# Designing a minibinder against leucine-rich repeats

The target is Leucine Rich repeats (2 copies), from Bradyrhizobium oligotrophicum.

Target sequence: MPEPVAALHLSEEQSGMLVRLLGESGAPDQPGPASEPLPVVAKADPEAVTQLFEQGFVVRRVSLTSELLAVDFTGRGPLSEAAWSALAKIAIQTRSLNLRSAGVTDENLSRLGDFGNLTQLRLESNAIGDDGAAHLTSLRALVSLNVVNTRVGDLGVRKLAALPMLRRIYVWRSMVSPTLVADLRQAQPGLVLITGVGPDIVGVNSKPSDMPN

Starting binder sequence: MKELDGKKFPEDLITPSYPDSEEEALSVAFTILLEEYDLGNLEKVEVFIRKEGDRYVVYKVLR

The two are predicted to dock like this:
């Protein structure tokens, strides 16, 4: 088949942000002196990990020297009870959890209560709202929360903004009002609210030679 | 091994996402880069957006 290859574009602002993030390479080639050590946890139940792979998850250690896990759902929901039960068994090991498009409900979010080491949570494209967001206030280690394309609104975000470690919330295509965004940006400048990515983004790994022109 | 933009990666390093549109694919890719930056993984992550058949796929590769 003749291509075409899809063209990917970023706005000048988004390109500048990504180039700055990638060009800074501030992430050390090795741990810096100020690197904070990861919590130490027991190895996850291998049976639970196997069940998660069978349920459409990708599960990886966050580093070679840690038993903490990055857990990503790669399918489409809803998650089975077997999937939820397996997640519960590795709750303390889970550092990053991606449940994008997993059919997650407000009630399901109450099941995340034991994820005491969770720092990154992705919930985009789930039918969750402010009642579900209220369940997430138990996640005291949470640093980044993605609720893009959900029904989470001002009441939910205001509760989440009180989380002690939270630095970033993605709220694009949510029910969060421009008024709340402005209020929180003024009141809590250390909390970054991501309200959109602009009209286009060109992938950083898309080289000019691979693009149609 | 999977080939992405002329590079080959072990498939166990690859996490796919299946956005419903180009706009969503770009949003997912941007989100991945920011989140991995926050985790200190920027030098270890690559993100590819592909159109495979009639759907979009966003691949995160994390070494």
């Amino acid at each position: 088949m003749p291509e075409p290859v899809a063209a990917l574009h970023l706005s000048e602002e988004q390109s500048g942000m990504l180039v700055r993030l990638l060009g800074e390479s501030g992430a050390p080639d090795q741990p810096g002196p100020a690197s904070e050590p990861l919590p130490v946890v027991a190895k996850a139940d291998p049976e639970a990990v196997t069940q998660l792979f069978e349920q459409g998850f990708v599960v990886r250690r966050v580093s070679l020297t840690s038993e903490l896990l990055a857990v990503d759902f790669t399918g489409r929901g809803p998650l089975s009870e077997a999937a939820w039960s397996a997640l519960a068994k590795i709750a303390i090991q889970t550092r990053s959890l991606n449940l994008r498009s997993a059919g997650v409900t407000d009630e399901n979010l109450s099941r995340l209560g034991d994820f005491g080491n969770l720092t990154q949570l992705r919930l985009e494209s789930n039918a969750i709202g402010d009642d579900g967001a209220a369940h997430l206030t138990s996640l005291r280690a949470l640093v980044s929360l993605n609720v893009v394309n959900t029904r989470v609104g001002d009441l939910g975000v205001r509760k989440l903004a009180a989380l002690p470690m939270l630095r970033r919330i993605y709220v694009w295509r949510s029910m969060v009002s421009p008024t709340l965004v402005a209020d929180l940006r003024q009141a809590q400048p250390g909390l970054v609210l991501i309200t959109g990515v602009g009209p286009d983004i060109v992938g950083v790994n898309s080289k000019p030679s691979d693009m149609p022109n | 091994m999977k080939e992405l933009d002329g590079k080959k990666f072990p498939e166990d390093l690859i996490t796919p996402s299946y956005p419903d549109s180009e706009e969503e694919a770009l949003s997912v890719a941007f989100t991945i880069l920011l989140e991995e930056y926050d985790l200190g993984n920027l030098e270890k992550v690559e993100v590819f957006i592909r159109k495979e058949g009639d759907r979009y796929v966003v691949y995160k590769v994390l070494r």

Every structure and binding effect here is a computed estimate, plausible perhaps, but never measured.

## 1. Thr31Ile + Leu34Lys + Leu39Asp + Phe48Tyr

In the binder's helix, Thr31 and Leu34 rest against target Tyr170, and Leu39 against target Gln120. Phe48, on a strand, has no steady partner.

The result is a predicted loss, and the starting design remains the incumbent, the best so far. The mutant cannot be placed reliably on the target. Charging two contacting leucines may be costly, but the four mutations cannot be judged separately.

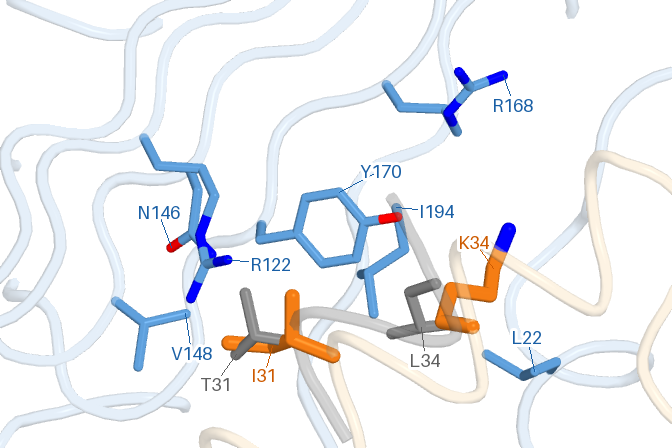
Leu34Lys and Thr31Ile near target Arg168 and Tyr170, with old side chains gray, new ones orange and target residues blue. These views use one predicted model apiece and draw its polar contacts as dashes; the text goes by what most predictions agree on, which may be fewer bonds.

## 2. Leu34Glu

Only the helix leucine lying against target Tyr170 changes, becoming an acid.

A large predicted loss follows, with no dependable binding pose. In this setting, glutamate probably gives up nonpolar packing without finding a partner to repay the cost of shedding water.

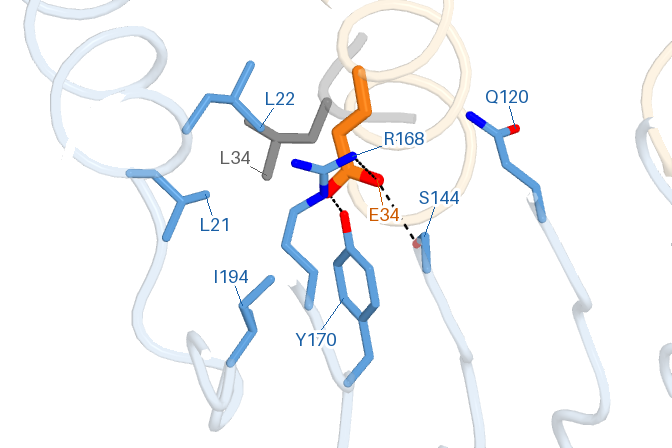
Leu34Glu beside target Leu22, Arg168 and Tyr170.

## 3. Thr15Ile + Leu34Glu + Glu35Asp + Arg55Glu

Binder strand residue Thr15 hydrogen-bonds to target Arg60 and touches Asp72. On the helix, Leu34 meets target Tyr170 and Glu35 meets target Arg122. Strand residue Arg55 makes no lasting contact.

This mutant brings a large predicted gain and becomes the incumbent. In a shifted pose, Ile15 lies against target Val58 and Asp72. Glu34 contacts target Leu22 and Arg168 and hydrogen-bonds to Tyr170. Asp35 touches target Gln120, hydrogen-bonds to Ser144 and forms a salt bridge with Arg168, while Glu55 grazes target Arg76.

Leu34Glu, harmful alone, is thus accommodated in company, perhaps because the shift gives it polar partners. No single mutation can claim the gain.

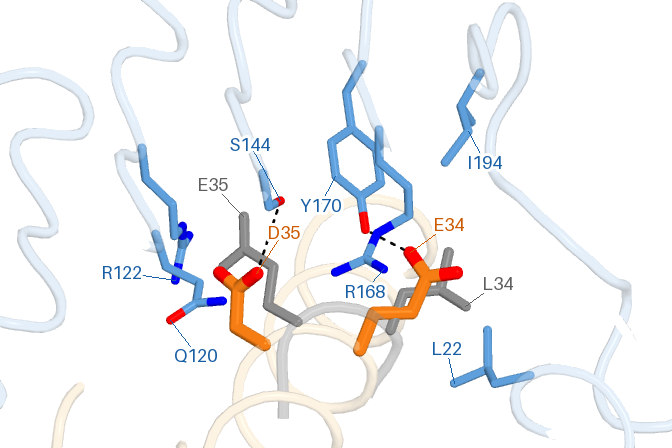
Glu35Asp and Leu34Glu with target Ser144, Arg168 and Tyr170.

## 4. Ile15Arg + Leu26Trp + Val28Trp + Phe48Leu

On the binder's strands, Ile15 contacts target Val58 and Asp72, and Phe48 now meets target His9. On its helix, Leu26 brushes target Val197 and Val28 leans on target Arg100.

The predicted loss is large, and no trustworthy pose emerges. Two tryptophans may crowd the helix face, and arginine may be a poor neighbour for target Val58.

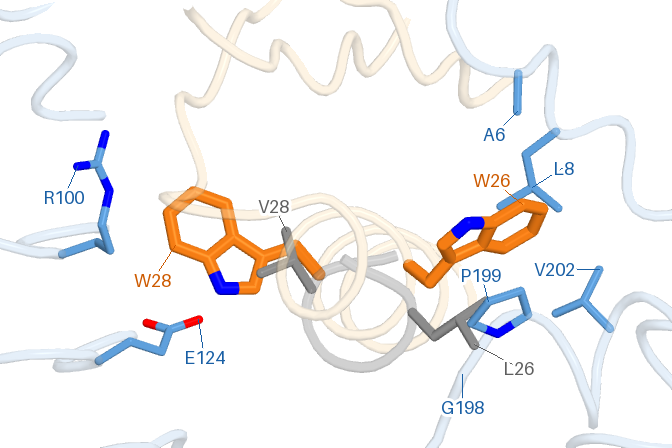
Leu26Trp and Val28Trp near target Leu8, Arg100 and Glu124.

## 5. Leu33Met + Phe48Trp + Arg50Met

All three positions face the target's N-terminal segment: helix residue Leu33 touches its Leu10, while strand residues Phe48 and Arg50 touch its His9 and Ala7, respectively.

Together they give a large predicted loss. Each keeps its partner, Met33 adds target Leu18 and Trp48 adds target Ala7, although binder Phe30 leaves target Gly198. These contacts do not readily explain the loss; touching more of the target need not improve a design.

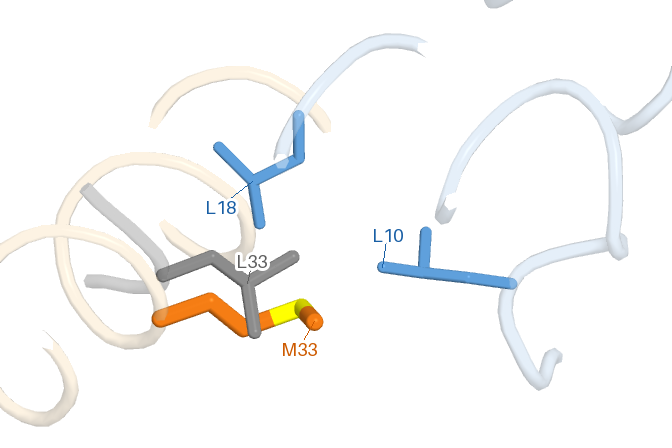
Leu33Met with target Leu10 and Leu18.

## 6. Ile15Ala + Tyr18Glu + Ile32Asp + Glu34Val

Binder Ile15 sits against target Val58 and Asp72, and its strand neighbour Tyr18 against target Arg76. In the helix, Ile32 skims target Arg122, and Glu34 engages target Leu22, Arg168 and Tyr170.

The mutant shows a large predicted loss and has no reliable placement. Likely contributors include reduced packing at position 15 and valine's inability to supply the side-chain hydrogen bond to target Tyr170.

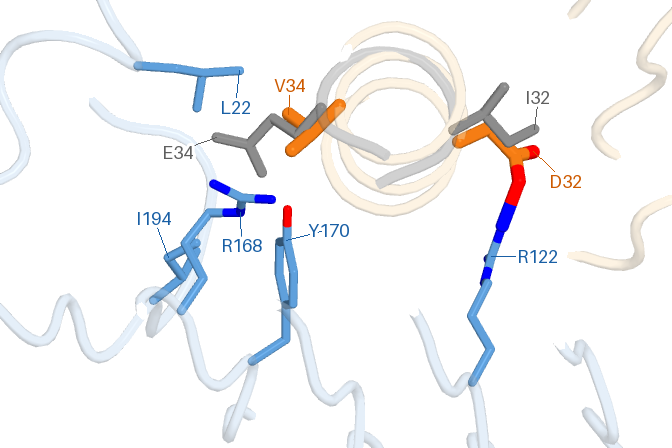
Glu34Val and Ile32Asp near target Arg122, Arg168 and Tyr170.

## 7. Leu13Ser + Arg50Lys + Lys51Glu

Binder loop residue Leu13 lightly touches target Arg60. On a strand, Arg50 rests on target Ala7, and Lys51 shares a backbone hydrogen bond with target Ala6.

This combination produces a large predicted loss. The binder moves, and none of the new residues holds a steady contact. A looser hold on the target's N-terminal segment may be responsible. Even a backbone bond can vanish when side chains change.

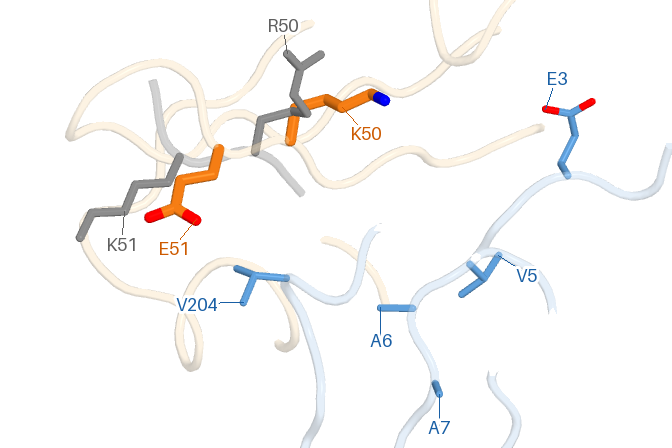
Lys51Glu and Arg50Lys beside target Glu3, Ala6 and Ala7.

## 8. Leu33Gln

The helix leucine that touches target Leu10 becomes a polar residue of similar size.

The outcome is a predicted loss. The pose shifts, bringing Gln33 to target Val5 and Leu8. Binder Glu22 reaches target Gln14 and Met17, and binder Leu26 takes over target Leu10, while binder Phe30 parts from target Gly198. The new contacts apparently fail to repay the rearrangement in this background.

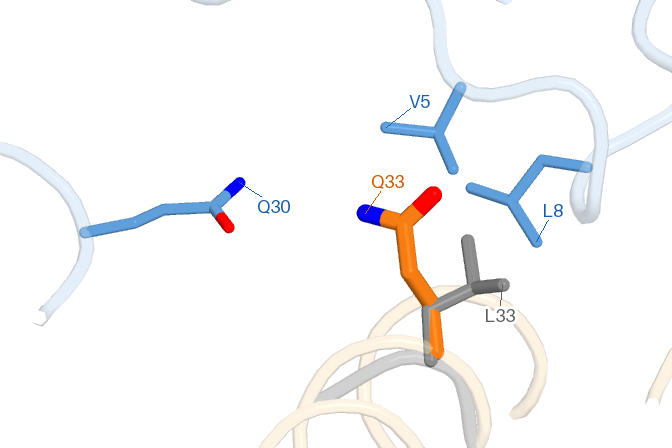
Leu33Gln near target Val5 and Leu8, with the old binder laid onto the new pose.

## 9. Glu34Phe

Binder Glu34 lies against target Leu22 and Arg168 and hydrogen-bonds to Tyr170.

Replacing it gives a predicted loss. The ring contacts target Leu18, Leu21 and Arg168, but the hydrogen bond is gone. In the incumbent's pose, an acid's polar interactions seem worth more than this hydrophobic packing.

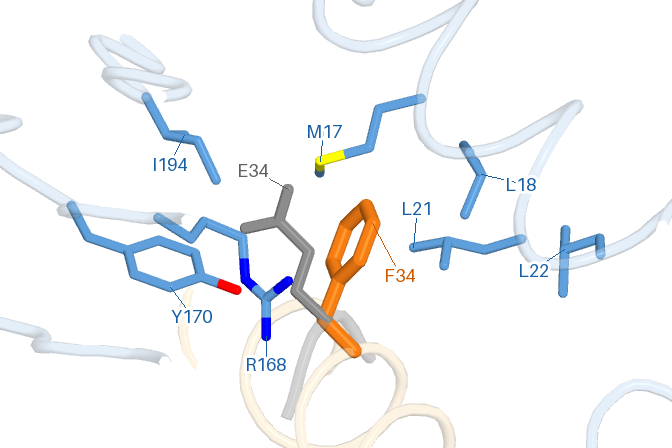
Glu34Phe among target Leu18, Leu21, Arg168 and Tyr170.

## 10. Pro19Ala

Pro19, on a binder strand, only grazes target Arg100.

Here there is a predicted gain, and Ala19 joins the incumbent. Alanine's own contact is just as faint, but the backbone of binder Tyr18 now hydrogen-bonds to target Arg100. Binder Asp38 also gains a hydrogen bond to target Gln120, and binder Arg50 meets target Val5. Removing proline's ring plausibly lets the neighbouring backbone settle into a better position.

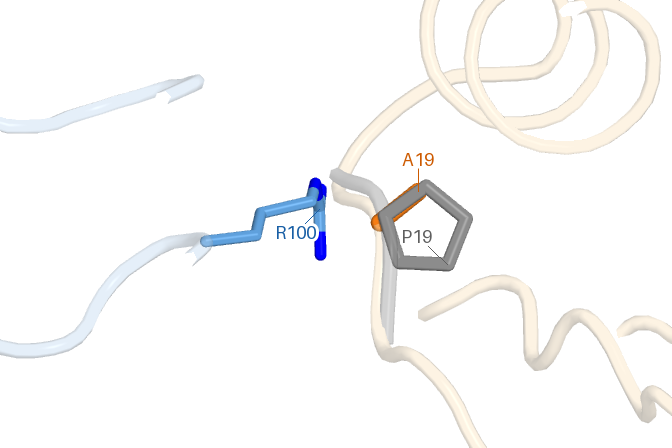
Pro19Ala beside target Arg100.

## 11. Glu22Asp + Glu23Met + Leu33Thr

Within the binder's helix, Glu22 has no steady partner, Glu23 contacts target Trp172 and Val197, and Leu33 contacts target Leu10 and Leu18.

A large predicted loss results. In an altered pose, Asp22 approaches target Glu13, Met23 meets target Met17, Val197 and Val202, and Thr33 turns to target Pro4 and Leu8. Binder Val28 loses target Arg100. Repulsion between the acids and lost packing on target Trp172 may both contribute.

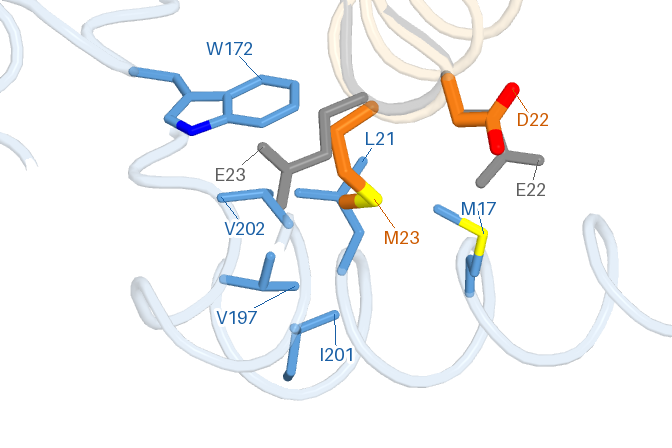
Glu23Met and Glu22Asp near target Met17, Trp172 and Val197, with the old binder superimposed on the new pose.

## 12. Pro16Ile + Glu34Ile + Leu42Tyr + Glu55Ser

Binder strand residue Pro16 rests on target Thr74, and loop residue Leu42 brushes target Ser15. In this incumbent, Glu34 and Glu55 form salt bridges with target Arg168 and Arg76, respectively.

The mutant suffers a large predicted loss. Ile34 finds target Leu18, Tyr170 and Ile194, Tyr42 finds target Leu10, and the Ile16 backbone bonds to target Asn98. However, both salt bridges disappear, and binder Ile15 leaves its partners as the pose shifts. These sacrifices probably outweigh the additions.

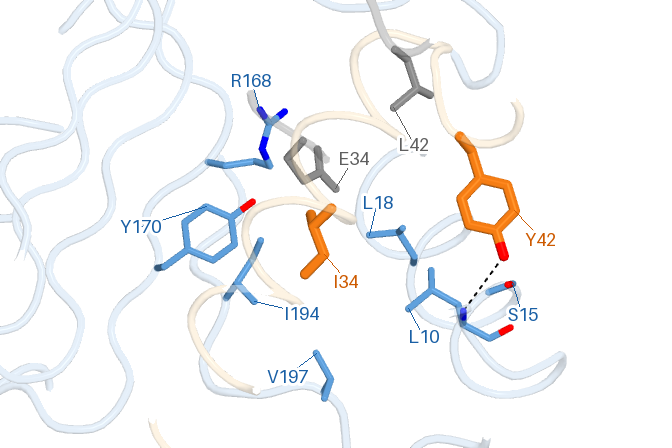
Glu34Ile and Leu42Tyr with target Leu10, Leu18, Arg168 and Tyr170.

## 13. Glu34Phe + Val45Leu + Glu55Tyr + Leu62Ile

Binder Glu34 and Glu55 pair with target Arg168 and Arg76. On the strands, Val45 has no regular contact and Leu62 lies against target Arg60.

This set yields a predicted loss. The binder shifts, Phe34 nestles among target Leu21, Leu22, Arg168 and Tyr170, and Leu45 reaches target Ala7. Tyr55 disengages, and Ile62 only skims target Arg60. Again, added packing seems not to replace the salt bridges.

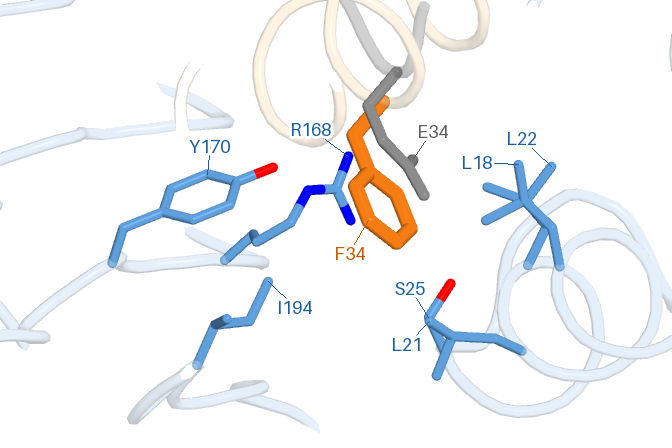
Glu34Phe near target Leu21, Leu22, Arg168 and Tyr170.

## 14. Glu36Tyr

Glu36, on the binder's helix, forms a salt bridge with target Arg60.

This one mutation causes a large predicted loss and leaves the pose uncertain. The charge pair is probably an important anchor, though tyrosine's bulk could also be at fault.

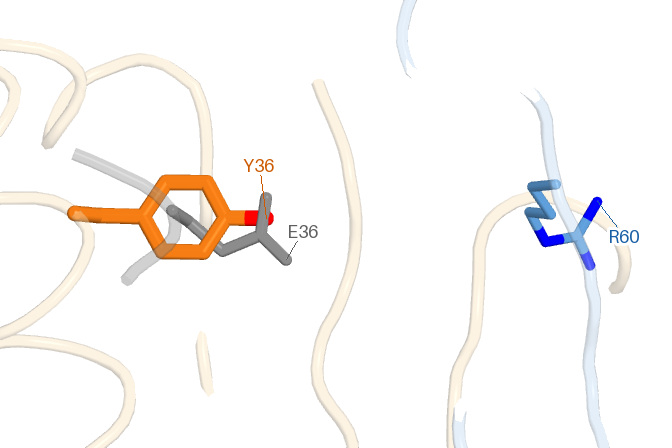
Glu36Tyr beside target Arg60.

## 15. Ile15Leu + Glu23Lys + Glu52Arg

Binder Ile15 contacts target Val58 and Asp72, Glu23 contacts target Trp172 and Val197, and strand residue Glu52 just reaches target Pro2.

The predicted loss is large. Leu15 keeps its partners and adds target Thr74, Lys23 retains only target Trp172, and Arg52 rests on target Pro2. Binder Glu46 loses a hydrogen bond to target His9. The contacts offer no clear cause, though two acid-to-base swaps may suit this arginine-rich surface poorly.

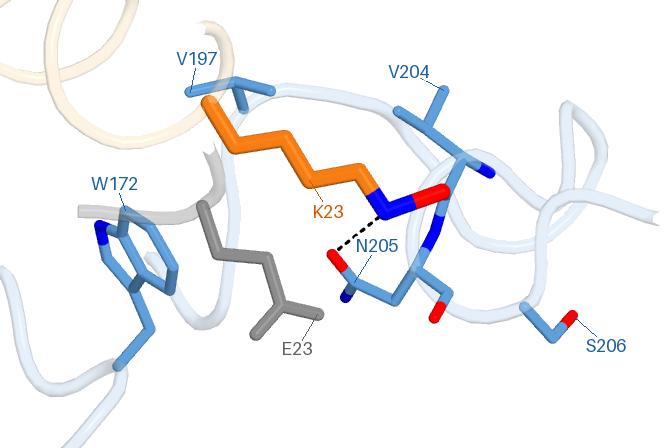
Glu23Lys near target Trp172 and Val197.

## 16. Ser21Thr + Leu33Gln + Val45Leu

Binder Ser21, in a loop, and Val45, on a strand, lack steady contacts. Helix residue Leu33 touches target Leu10 and Leu18.

The mutant earns a predicted gain, and all three mutations enter the incumbent. Thr21 remains unengaged, Gln33 meets target Leu8, and Leu45 meets target Ala7. As the pose shifts, binder Glu22 hydrogen-bonds to target Gln14, and binder Leu26 settles against target Leu10 and Gln14. Binder Phe30 leaves target Gly198, as in several losing mutants, so that contact appears dispensable.

Leu33Gln alone is unfavorable in mutant 8, with similar new helix contacts. Leu45 may support the rearrangement here, but Thr21 and the inherited Ala19 also differ.

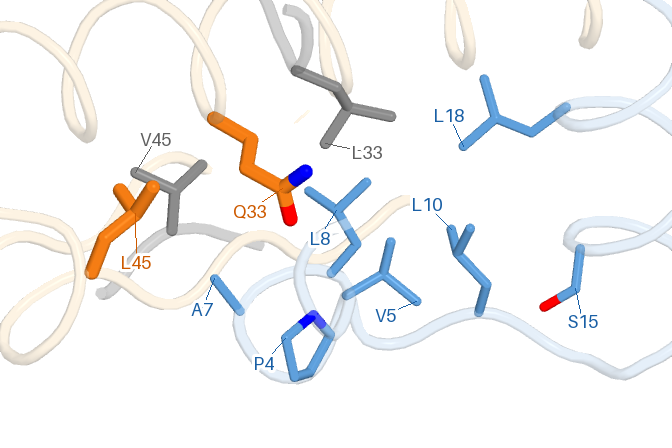
Leu33Gln and Val45Leu near target Ala7, Leu8 and Leu10, with the old binder overlaid on the new pose.

## 17. Ala19Lys

Binder Ala19 makes glancing contact with target Arg100.

Lysine brings a large predicted loss, with no convincing pose. Its positive charge probably repels the arginine, a problem that neither proline nor alanine presents.

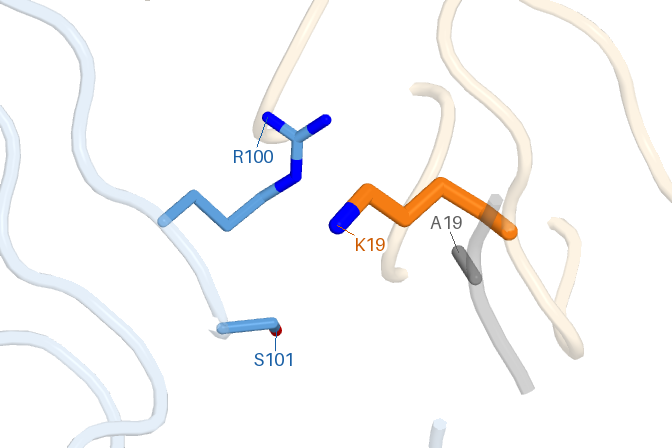
Ala19Lys beside target Arg100 and Ser101.

## The final design and what the target wants

The overall best is mutant 16, a large predicted gain over the start, with a confidently modelled interface. It carries Thr15Ile + Pro19Ala + Ser21Thr + Leu33Gln + Leu34Glu + Glu35Asp + Val45Leu + Arg55Glu.

Final binder sequence: MKELDGKKFPEDLIIPSYADTEEEALSVAFTIQEDEYDLGNLEKLEVFIRKEGDEYVVYKVLR

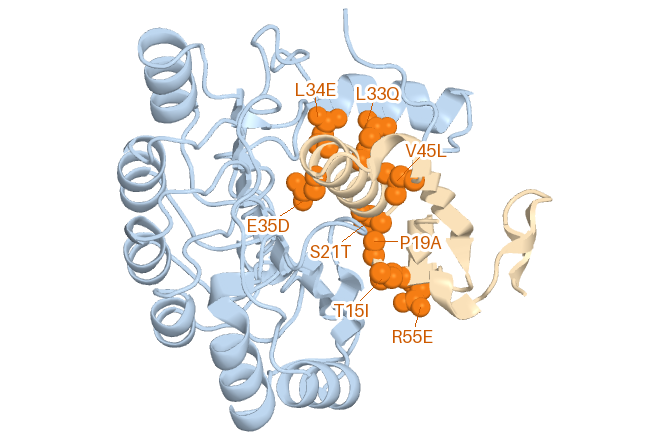
The final complex, with the target pale blue, the binder pale orange and side chains that differ from the start as orange spheres.

The predictions favor a helix that presents acids to the target's arginines: binder Glu24 to Arg100, Glu36 to Arg60, and Asp35 and Asp38 to Arg168. Glutamate is also preferred at binder position 34, but only after the accompanying changes at 15, 35 and 55.

Around these charges, they favor nonpolar packing: binder Ile15 on target Val58, Leu26 on target Leu10 and Leu18, Val28 on target Arg100, and Phe30 on target Leu18, Leu22 and Tyr170. Binder residues 45 to 48 run alongside target Ala7 to His9, with binder Val47 supplying backbone hydrogen bonds. Small, neutral alanine does best of the residues tried at position 19, while Gln33 is favored only in combination.

The predictions disfavor a positive charge at position 19, tyrosine in place of Glu36, and hydrophobic replacements for Glu34 once it has polar partners. Less certainly, because the mutations come in groups, they also argue against tryptophans at 26 and 28 and against turning the binder's acids into bases.